# A nanobody against the strands and helices of MraZ

A tryptophan on a β-strand is the landmark of this site on MraZ, a bacterial transcriptional regulator. Around it lie leucines, charged side chains and a helix that mixes small hydrophobic residues with acidic ones. The binder is a 121-residue nanobody. All structures and binding outcomes described here are predictions from modelled interfaces, not measurements.

Target sequence: MLMSGSENNAPVYYNSLYRHGVDDKRRLQIPAKWRSASEEAFTVILWPNGARRDAYLLVLPPEPMQALIAKLKSMPYSDPTADSLRRLLGKKSDQVSVDKSGRICLPEMITKAAGIEKEAVLVGSWDRFEIWNPERYEQASVVDDALAAEAFKLI

Starting nanobody: QVQLQESGGGLVQAGGSLRLSCAASGRTDGINVIGWFRQAPGTEREFVAAIDPGDGSTYYADSVKGRFTISIDKAKNTVYLQMNSLKPEDTAVYYCAARVTDSLGYRSYYWGQGTQVTVSS

Predicted complex (target, then binder):
Amino acid sequence: MLMSGSENNAPVYYNSLYRHGVDDKRRLQIPAKWRSASEEAFTVILWPNGARRDAYLLVLPPEPMQALIAKLKSMPYSDPTADSLRRLLGKKSDQVSVDKSGRICLPEMITKAAGIEKEAVLVGSWDRFEIWNPERYEQASVVDDALAAEAFKLI
Amino acid sequence: QVQLQESGGGLVQAGGSLRLSCAASGRTDGINVIGWFRQAPGTEREFVAAIDPGDGSTYYADSVKGRFTISIDKAKNTVYLQMNSLKPEDTAVYYCAARVTDSLGYRSYYWGQGTQVTVSS
Repeated sequence: MLMSGSENNAPVYYNSLYRHGVDDKRRLQIPAKWRSASEEAFTVILWPNGARRDAYLLVLPPEPMQALIAKLKSMPYSDPTADSLRRLLGKKSDQVSVDKSGRICLPEMITKAAGIEKEAVLVGSWDRFEIWNPERYEQASVVDDALAAEAFKLI
Repeated sequence: QVQLQESGGGLVQAGGSLRLSCAASGRTDGINVIGWFRQAPGTEREFVAAIDPGDGSTYYADSVKGRFTISIDKAKNTVYLQMNSLKPEDTAVYYCAARVTDSLGYRSYYWGQGTQVTVSS
């Protein structure tokens, strides 16, 4: 398969960690390296369903979002994970677009539920990213860092 | 969603033993790591011990190796931390924490409220 003519549509990789302020209108700067020339919308999801003190915003570009929908369609209607996800996508998600200044406007209800007020941590996860309350992120990173240190001992 | 409840903390003399429990409830089938972290006043929260419920692998911080043992009773969805040869520097609030990775690869993190362990000299 030829891969010609697609240089301006190169896939966006979400790497690194950024800390940015959130202004009074809930606008948050998106790193330039994370912005696509095609100006596609992101789906912002309060994750996970039902969490209150440990929730964050999961942010999916269109391709990972399409993959999630495809997976959901392949699952039995009675599957508890599929049911939980359908409810989450129906009630606790929204689409946002990057504005001309490179910012997105965070949806009010799910942003408040994620505990995001004046500051946010943006964490890349290759094909997607996450937006966190800073204190919640520090606690989650303690868990992840401990497990990563043990995993690397096996290499 | 997962809820974690710690118990078993208290006051104990140096050299003594204490057993902490962490009862997990809710959607526990996705937990891929569960364990214990501790925080003394004025310090960062630090890793103590963890277990993978799937294969039983255990992990320990160097400061507790040989003295603490983590175990799980899967029938009760309860994780235990047996703490032997306790030292005053083990004094901290001990938190149970779990990481869930669902079938789609998305992670979520759950913490208990903490239980105080005080080791007197």

Numbering runs sequentially along each chain and follows no antibody scheme. Substitutions are always in the nanobody, and each variant is compared with its parent, the best design up to that point.

## CDR3 and the acidic residues

The first substitution is Arg107→Ala. This CDR3 arginine forms salt bridges with target Glu130 and Asp144, and a backbone hydrogen bond with Tyr56. The modelled interaction gets weaker. No reliable binding mode emerges, perhaps because the starting design depends on those charge pairs.

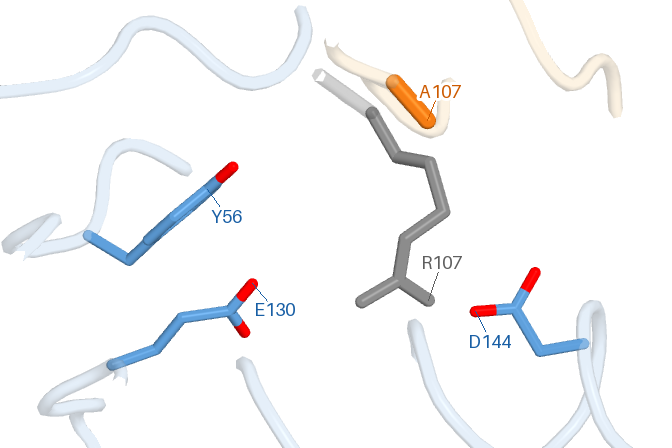
Arg107→Ala near target Tyr56, Glu130 and Asp144, with the old side chain gray, the new one orange and target residues blue. Dashes in these pictures mark polar contacts in a single prediction; the text counts only contacts that most of the models share.

Tyr109→Leu replaces a ring that rests against target Trp132, Ala140, Val143 and Asp144 and hydrogen-bonds to the aspartate. Computed binding goes down, and the complex cannot be placed with confidence. Leucine is hydrophobic but offers neither the flat ring nor the hydroxyl, and either may be missed.

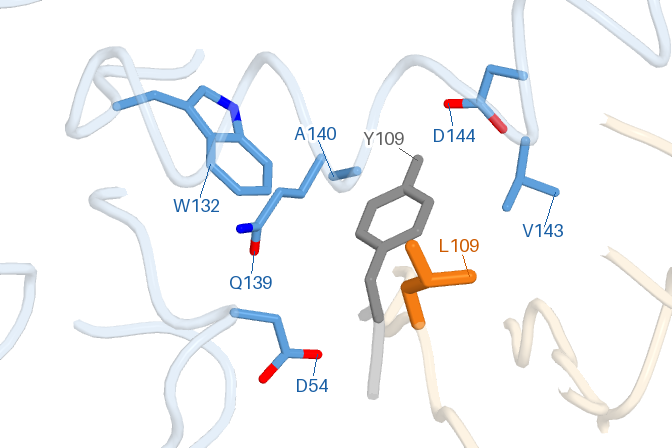
Tyr109→Leu with target Trp132, Ala140, Val143 and Asp144.

## CDR1 and the adjoining CDR3

In CDR1, Val33→Phe enlarges a side chain that touches only target Leu147. The substitution is predicted to be beneficial, and this variant becomes the parent. The ring reaches Val143 as well as Leu147, and nanobody Arg99 now meets Val143 too. Fuller coverage of this hydrophobic helix face is the likely reason.

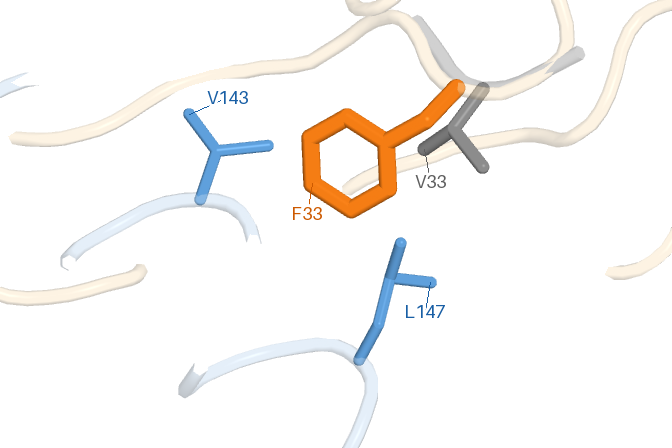
Val33→Phe with target Val143 and Leu147.

Arg107→Ala is next made in the new parent, where the arginine shows only its backbone hydrogen bond to target Tyr56. Here the change is predicted to be neutral, and the parent is kept. Ala107 grazes target Asn49, while nanobody Ser108 and Tyr109 gain hydrogen bonds to the Asn49–Gly50 loop and Tyr106 loses packing on Leu68 and Arg128. The arginine's value seems to depend on context, since this parent has no salt bridges from it to lose.

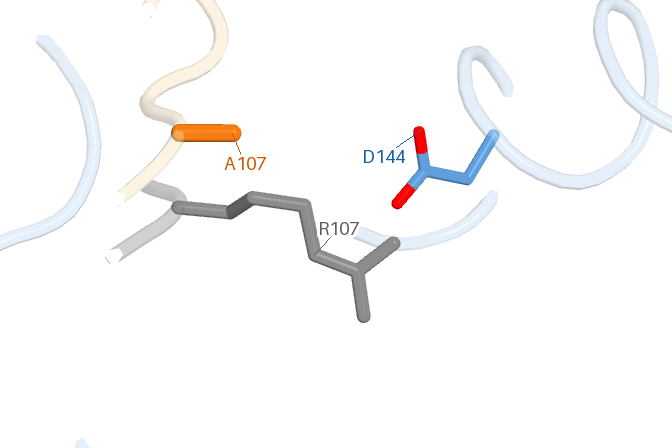
Arg107→Ala near target Asp144.

Another variant combines Arg107→Ala, at the same backbone contact, with Thr101→Val, at a position with no consistent target partner. It is predicted to bind worse. Val101 finds no partner either, but the loop's contacts shift: Ser103 and Leu104 reach target Thr81 and Met75, while Tyr106 and Ser108 lose packing. Since Ala107 alone is tolerated in this parent, the valine is implicated, possibly through loop shape.

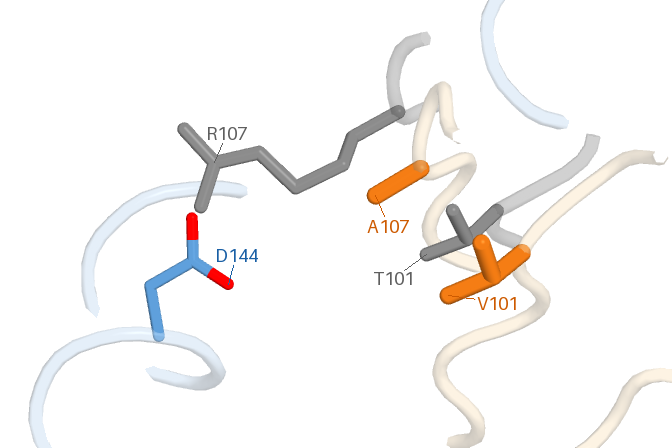
Arg107→Ala and Thr101→Val, shown with target Asp144.

Ala97→Met and Tyr109→Trp together alter an alanine that just reaches target Val143 and the tyrosine seated against Trp132 and the helix. Computed binding falls sharply, leaving no trustworthy pose. Both side chains grow near Val143, so crowding is plausible, though neither can be singled out.

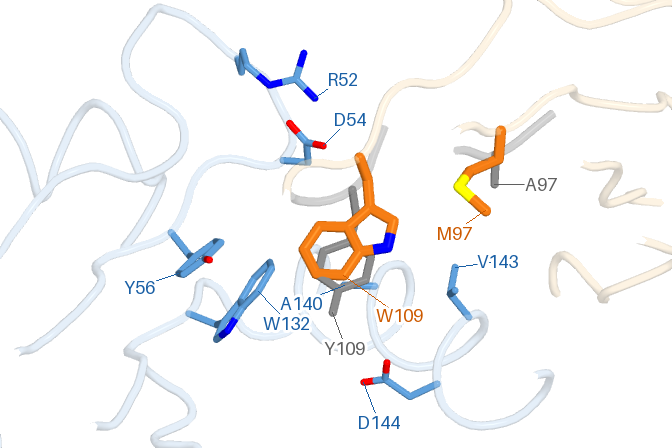
Tyr109→Trp and Ala97→Met with target Trp132, Ala140, Val143 and Asp144.

## CDR2 and the strand face

Tyr59→Gln changes a CDR2 residue lying against target Glu150. It comes with Tyr106→Asn, whose original ring contacts Trp47, Leu58, Leu68 and Arg128 and hydrogen-bonds to the arginine. The modelled interaction is essentially unchanged, so the parent stays. Gln59 still meets Glu150, and Asn106 keeps Trp47, Leu58 and the hydrogen bond. A new backbone hydrogen bond from nanobody Leu104 to Arg128 may offset the lost packing.

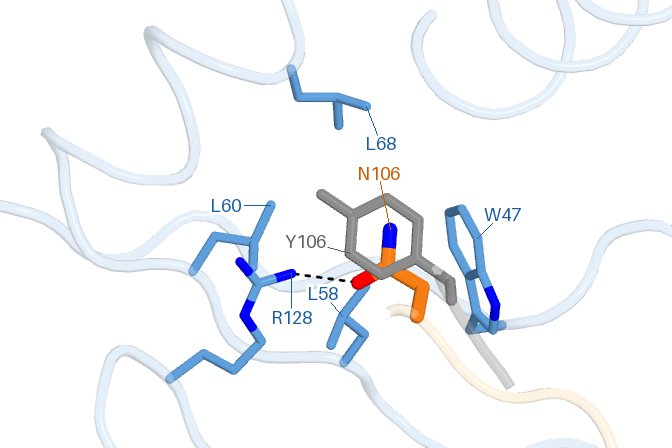
Tyr106→Asn with target Trp47, Leu58, Leu68 and Arg128.

Phe33→Met and Tyr106→Asp remove the ring on target Val143 and Leu147 and the ring on the Trp47 patch. The pair is predicted to be strongly deleterious, and its binding mode is uncertain. Because the similarly sized asparagine is tolerated at 106, the cost may lie in placing a charge among hydrophobic residues, in losing Phe33, or in both.

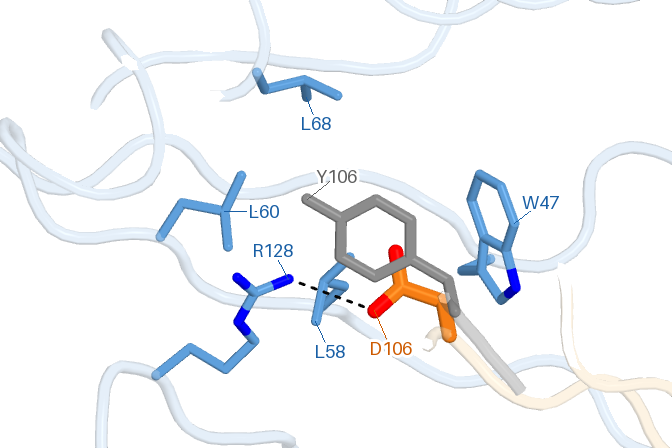
Tyr106→Asp with target Trp47, Leu58, Leu68 and Arg128.

Tyr59→Arg revisits the contact with target Glu150, while Arg99→Lys shortens a side chain that pairs with Asp144 and touches Val143 and Leu147. The modelled interaction gets much stronger, and both substitutions pass into the new parent. Arg59 lies against target Ala146 and hydrogen-bonds to its backbone, and Lys99 retains Asp144 and Val143. Nanobody Leu104, Tyr106 and Arg107 gain contacts with Arg128, Leu60 and Ser125, respectively, although Tyr106 loses its hydrogen bond. An unfavorable approach between nanobody Lys65 and target Lys153 also disappears. The gain may reflect a better overall fit and cannot be assigned to one substitution.

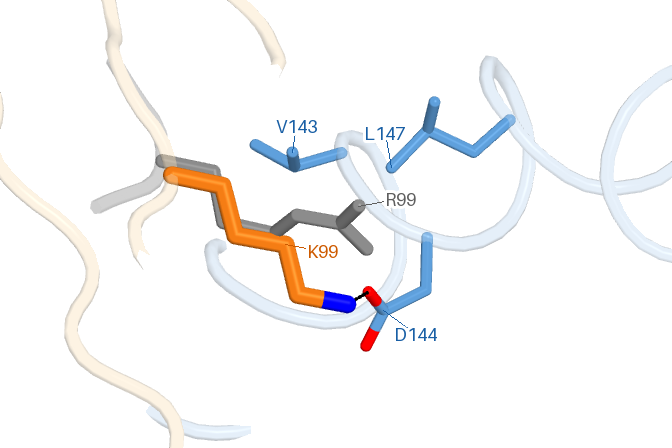
Arg99→Lys with target Val143, Asp144 and Leu147.

## CDR3 around target Trp47 and Lys71

Asp102→Asn and Ser103→Glu move a negative charge one position along the loop. The old residues only brush target Trp47 and Lys71, respectively. Computed binding goes up markedly, making this variant the parent. Asn102 remains marginal, but Glu103 forms a salt bridge with Lys71. Framework Phe37 also gains target Ala146, while Tyr106 gives up Leu68 and Arg128. The new charge pair is the most evident explanation, although removing Asp102 may contribute.

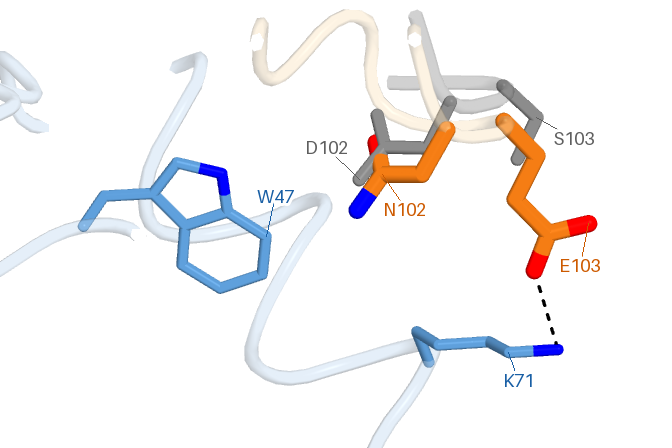
Ser103→Glu and Asp102→Asn with target Trp47 and Lys71.

Ala97→Tyr, at the edge of target Val143, is paired with Ser108→Val, which replaces a residue hydrogen-bonded to Trp47. This variant is predicted to bind far worse and has no dependable pose. The tyrosine may be too bulky, and valine has no hydroxyl to offer Trp47, but the two effects are not separated.

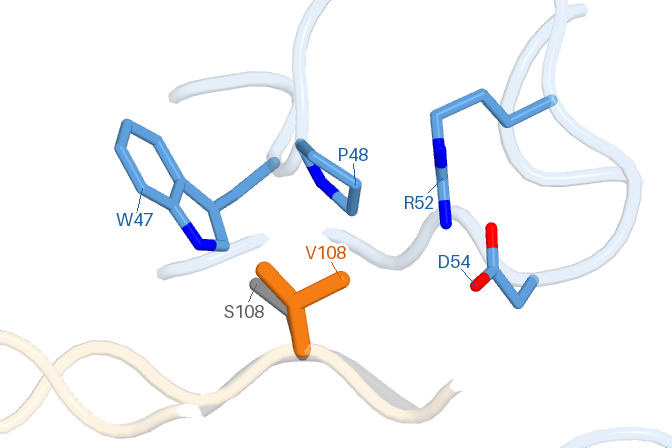
Ser108→Val with target Trp47, Pro48, Arg52 and Asp54.

Glu103→Tyr alone replaces the salt-bridge partner of target Lys71. The modelled interaction gets much weaker. Tyr103 lies against the lysine without pairing with its charge, and nanobody Leu104 loses its own contact there. This single change supports the inference that position 103 benefits from an acid more than from added surface.

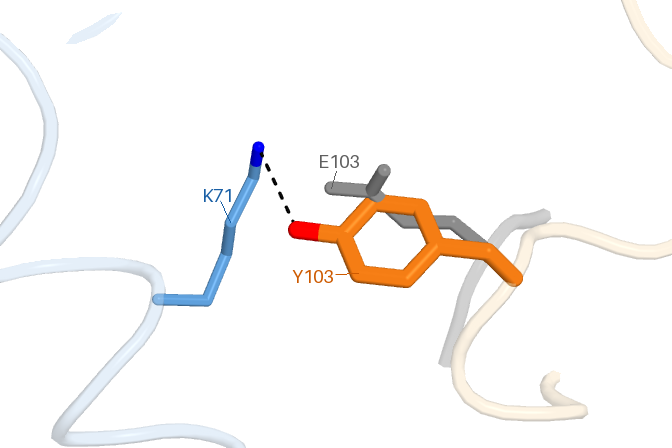
Glu103→Tyr with target Lys71.

Lys99→Thr and Asn102→Leu affect the lysine that engages target Val143 and Asp144 and the asparagine that skims Trp47. Computed binding drops steeply. Leu102 does settle against Trp47, but Thr99 hardly reaches the helix. Nanobody Arg107 takes over the salt bridge to Asp144 while losing hydrogen bonds to Trp47 and Ser125. Losing the long cation at 99 probably unsettles this network, though the leucine may share responsibility.

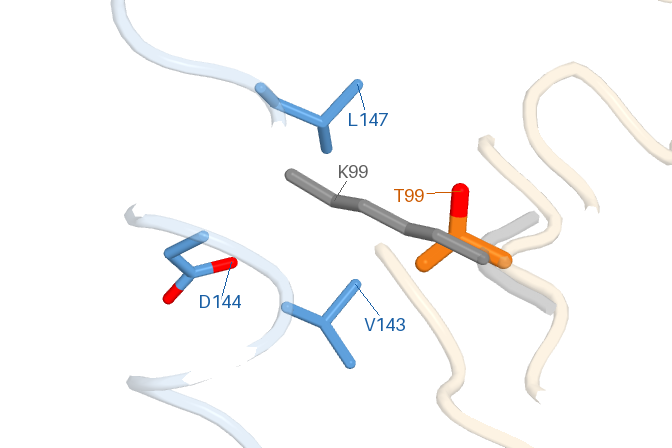
Lys99→Thr with target Val143, Asp144 and Leu147.

Leu104→Tyr changes a residue that contacts target Leu68 and Lys71 and bonds through its backbone to Arg128. The accompanying Tyr110→Leu changes one only loosely near Pro48 and Asp54. Together they are predicted to be deleterious. Leu110 remains peripheral, and Tyr104 keeps Lys71 and Arg128 but loses Leu68. The salt bridge from nanobody Glu103 also breaks, suggesting that the larger ring disturbs its neighbour.

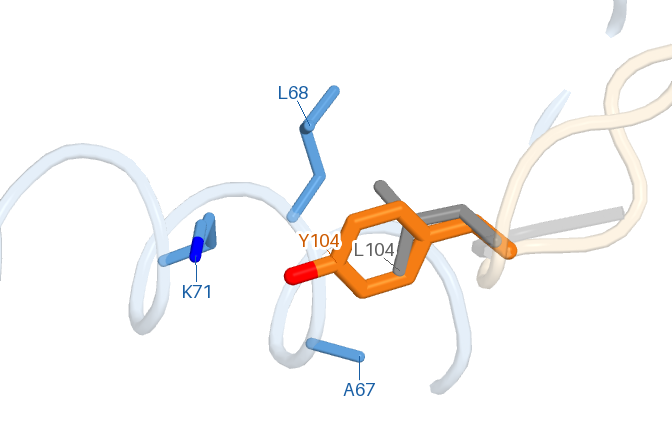
Leu104→Tyr with target Ala67, Leu68 and Lys71.

## The helix bearing target Val143

Ala97→Gly removes a light contact with target Val143, while Tyr109→Trp again replaces the ring hydrogen-bonded to Asp144. The variant is predicted to bind much worse. Gly97 makes no lasting contact. Trp109 still touches Trp132, Ala140 and Val143, but bonds to the Ala140 backbone instead of Asp144, and nanobody Tyr106, Arg107 and Trp111 each lose contacts. Tryptophan fares poorly whether position 97 grows or shrinks, which points to a preference for tyrosine at 109 without isolating it.

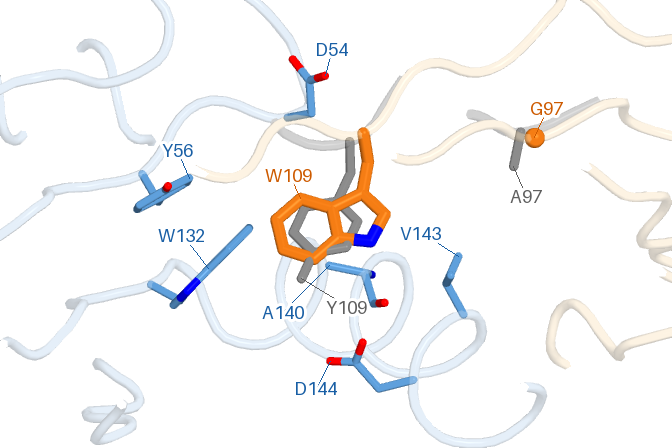
Tyr109→Trp and Ala97→Gly with target Trp132, Ala140, Val143 and Asp144.

Phe33→Val and Arg59→Tyr restore two starting residues. In this parent, Phe33 covers target Val143, Ala146 and Leu147, while Arg59 only grazes Ala146, Leu147 and Glu150. Computed binding goes down substantially. Val33 reaches just Leu147, Tyr59 returns to Glu150, and nanobody Lys99 loses Val143. This agrees with the earlier predicted benefit of Phe33, although position 59 may also matter.

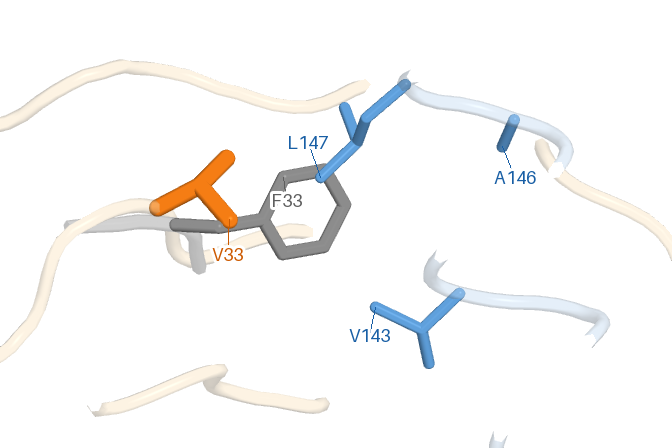
Phe33→Val with target Val143, Ala146 and Leu147.

## The complex as a whole

The best design carries Val33→Phe, Tyr59→Arg, Arg99→Lys, Asp102→Asn and Ser103→Glu. It has a confidently modelled interface and is predicted to bind far better than the starting nanobody.

Final nanobody: QVQLQESGGGLVQAGGSLRLSCAASGRTDGINFIGWFRQAPGTEREFVAAIDPGDGSTRYADSVKGRFTISIDKAKNTVYLQMNSLKPEDTAVYYCAAKVTNELGYRSYYWGQGTQVTVSS

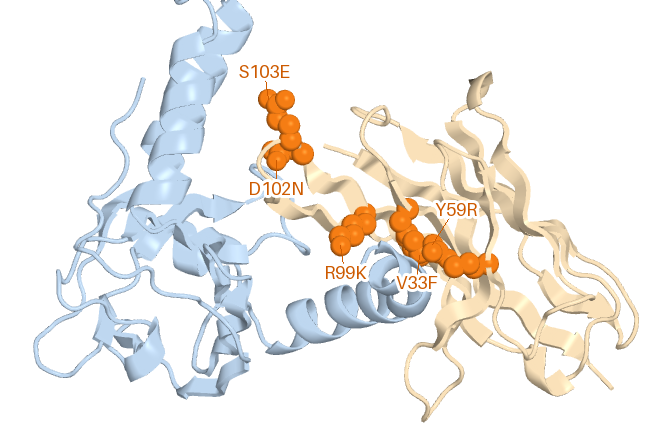
The final complex, with the target pale blue, the nanobody pale orange and side chains that differ from the start as orange spheres.

The predictions favor aromatic coverage of the target helix around Val143, Ala146 and Leu147, supplied by nanobody Phe33 alongside framework Phe37, Phe47 and Trp111. Target Asp144 is best met by a long cation at 99 and a tyrosine at 109, while target Lys71 favors glutamate at 103, with leucine beside it at 104.

On the strands, nanobody Tyr106 covers Trp47, Leu58 and Leu60, though a neutral amide is tolerated in one background. Ser108 hydrogen-bonds to target Trp47, and Arg107 engages Ser125 and Glu130, with an importance that varies between parents. Arg59 and Asn102 belong to favored pairs, but their individual value is unresolved.

The predictions argue against leucine at 109 and tyrosine at 103. On the less direct evidence of paired substitutions, they also disfavor tryptophan at 109, replacing Ala97, threonine at 99, valine at 101 or 108, a bulky ring at 104 and an acid at 106.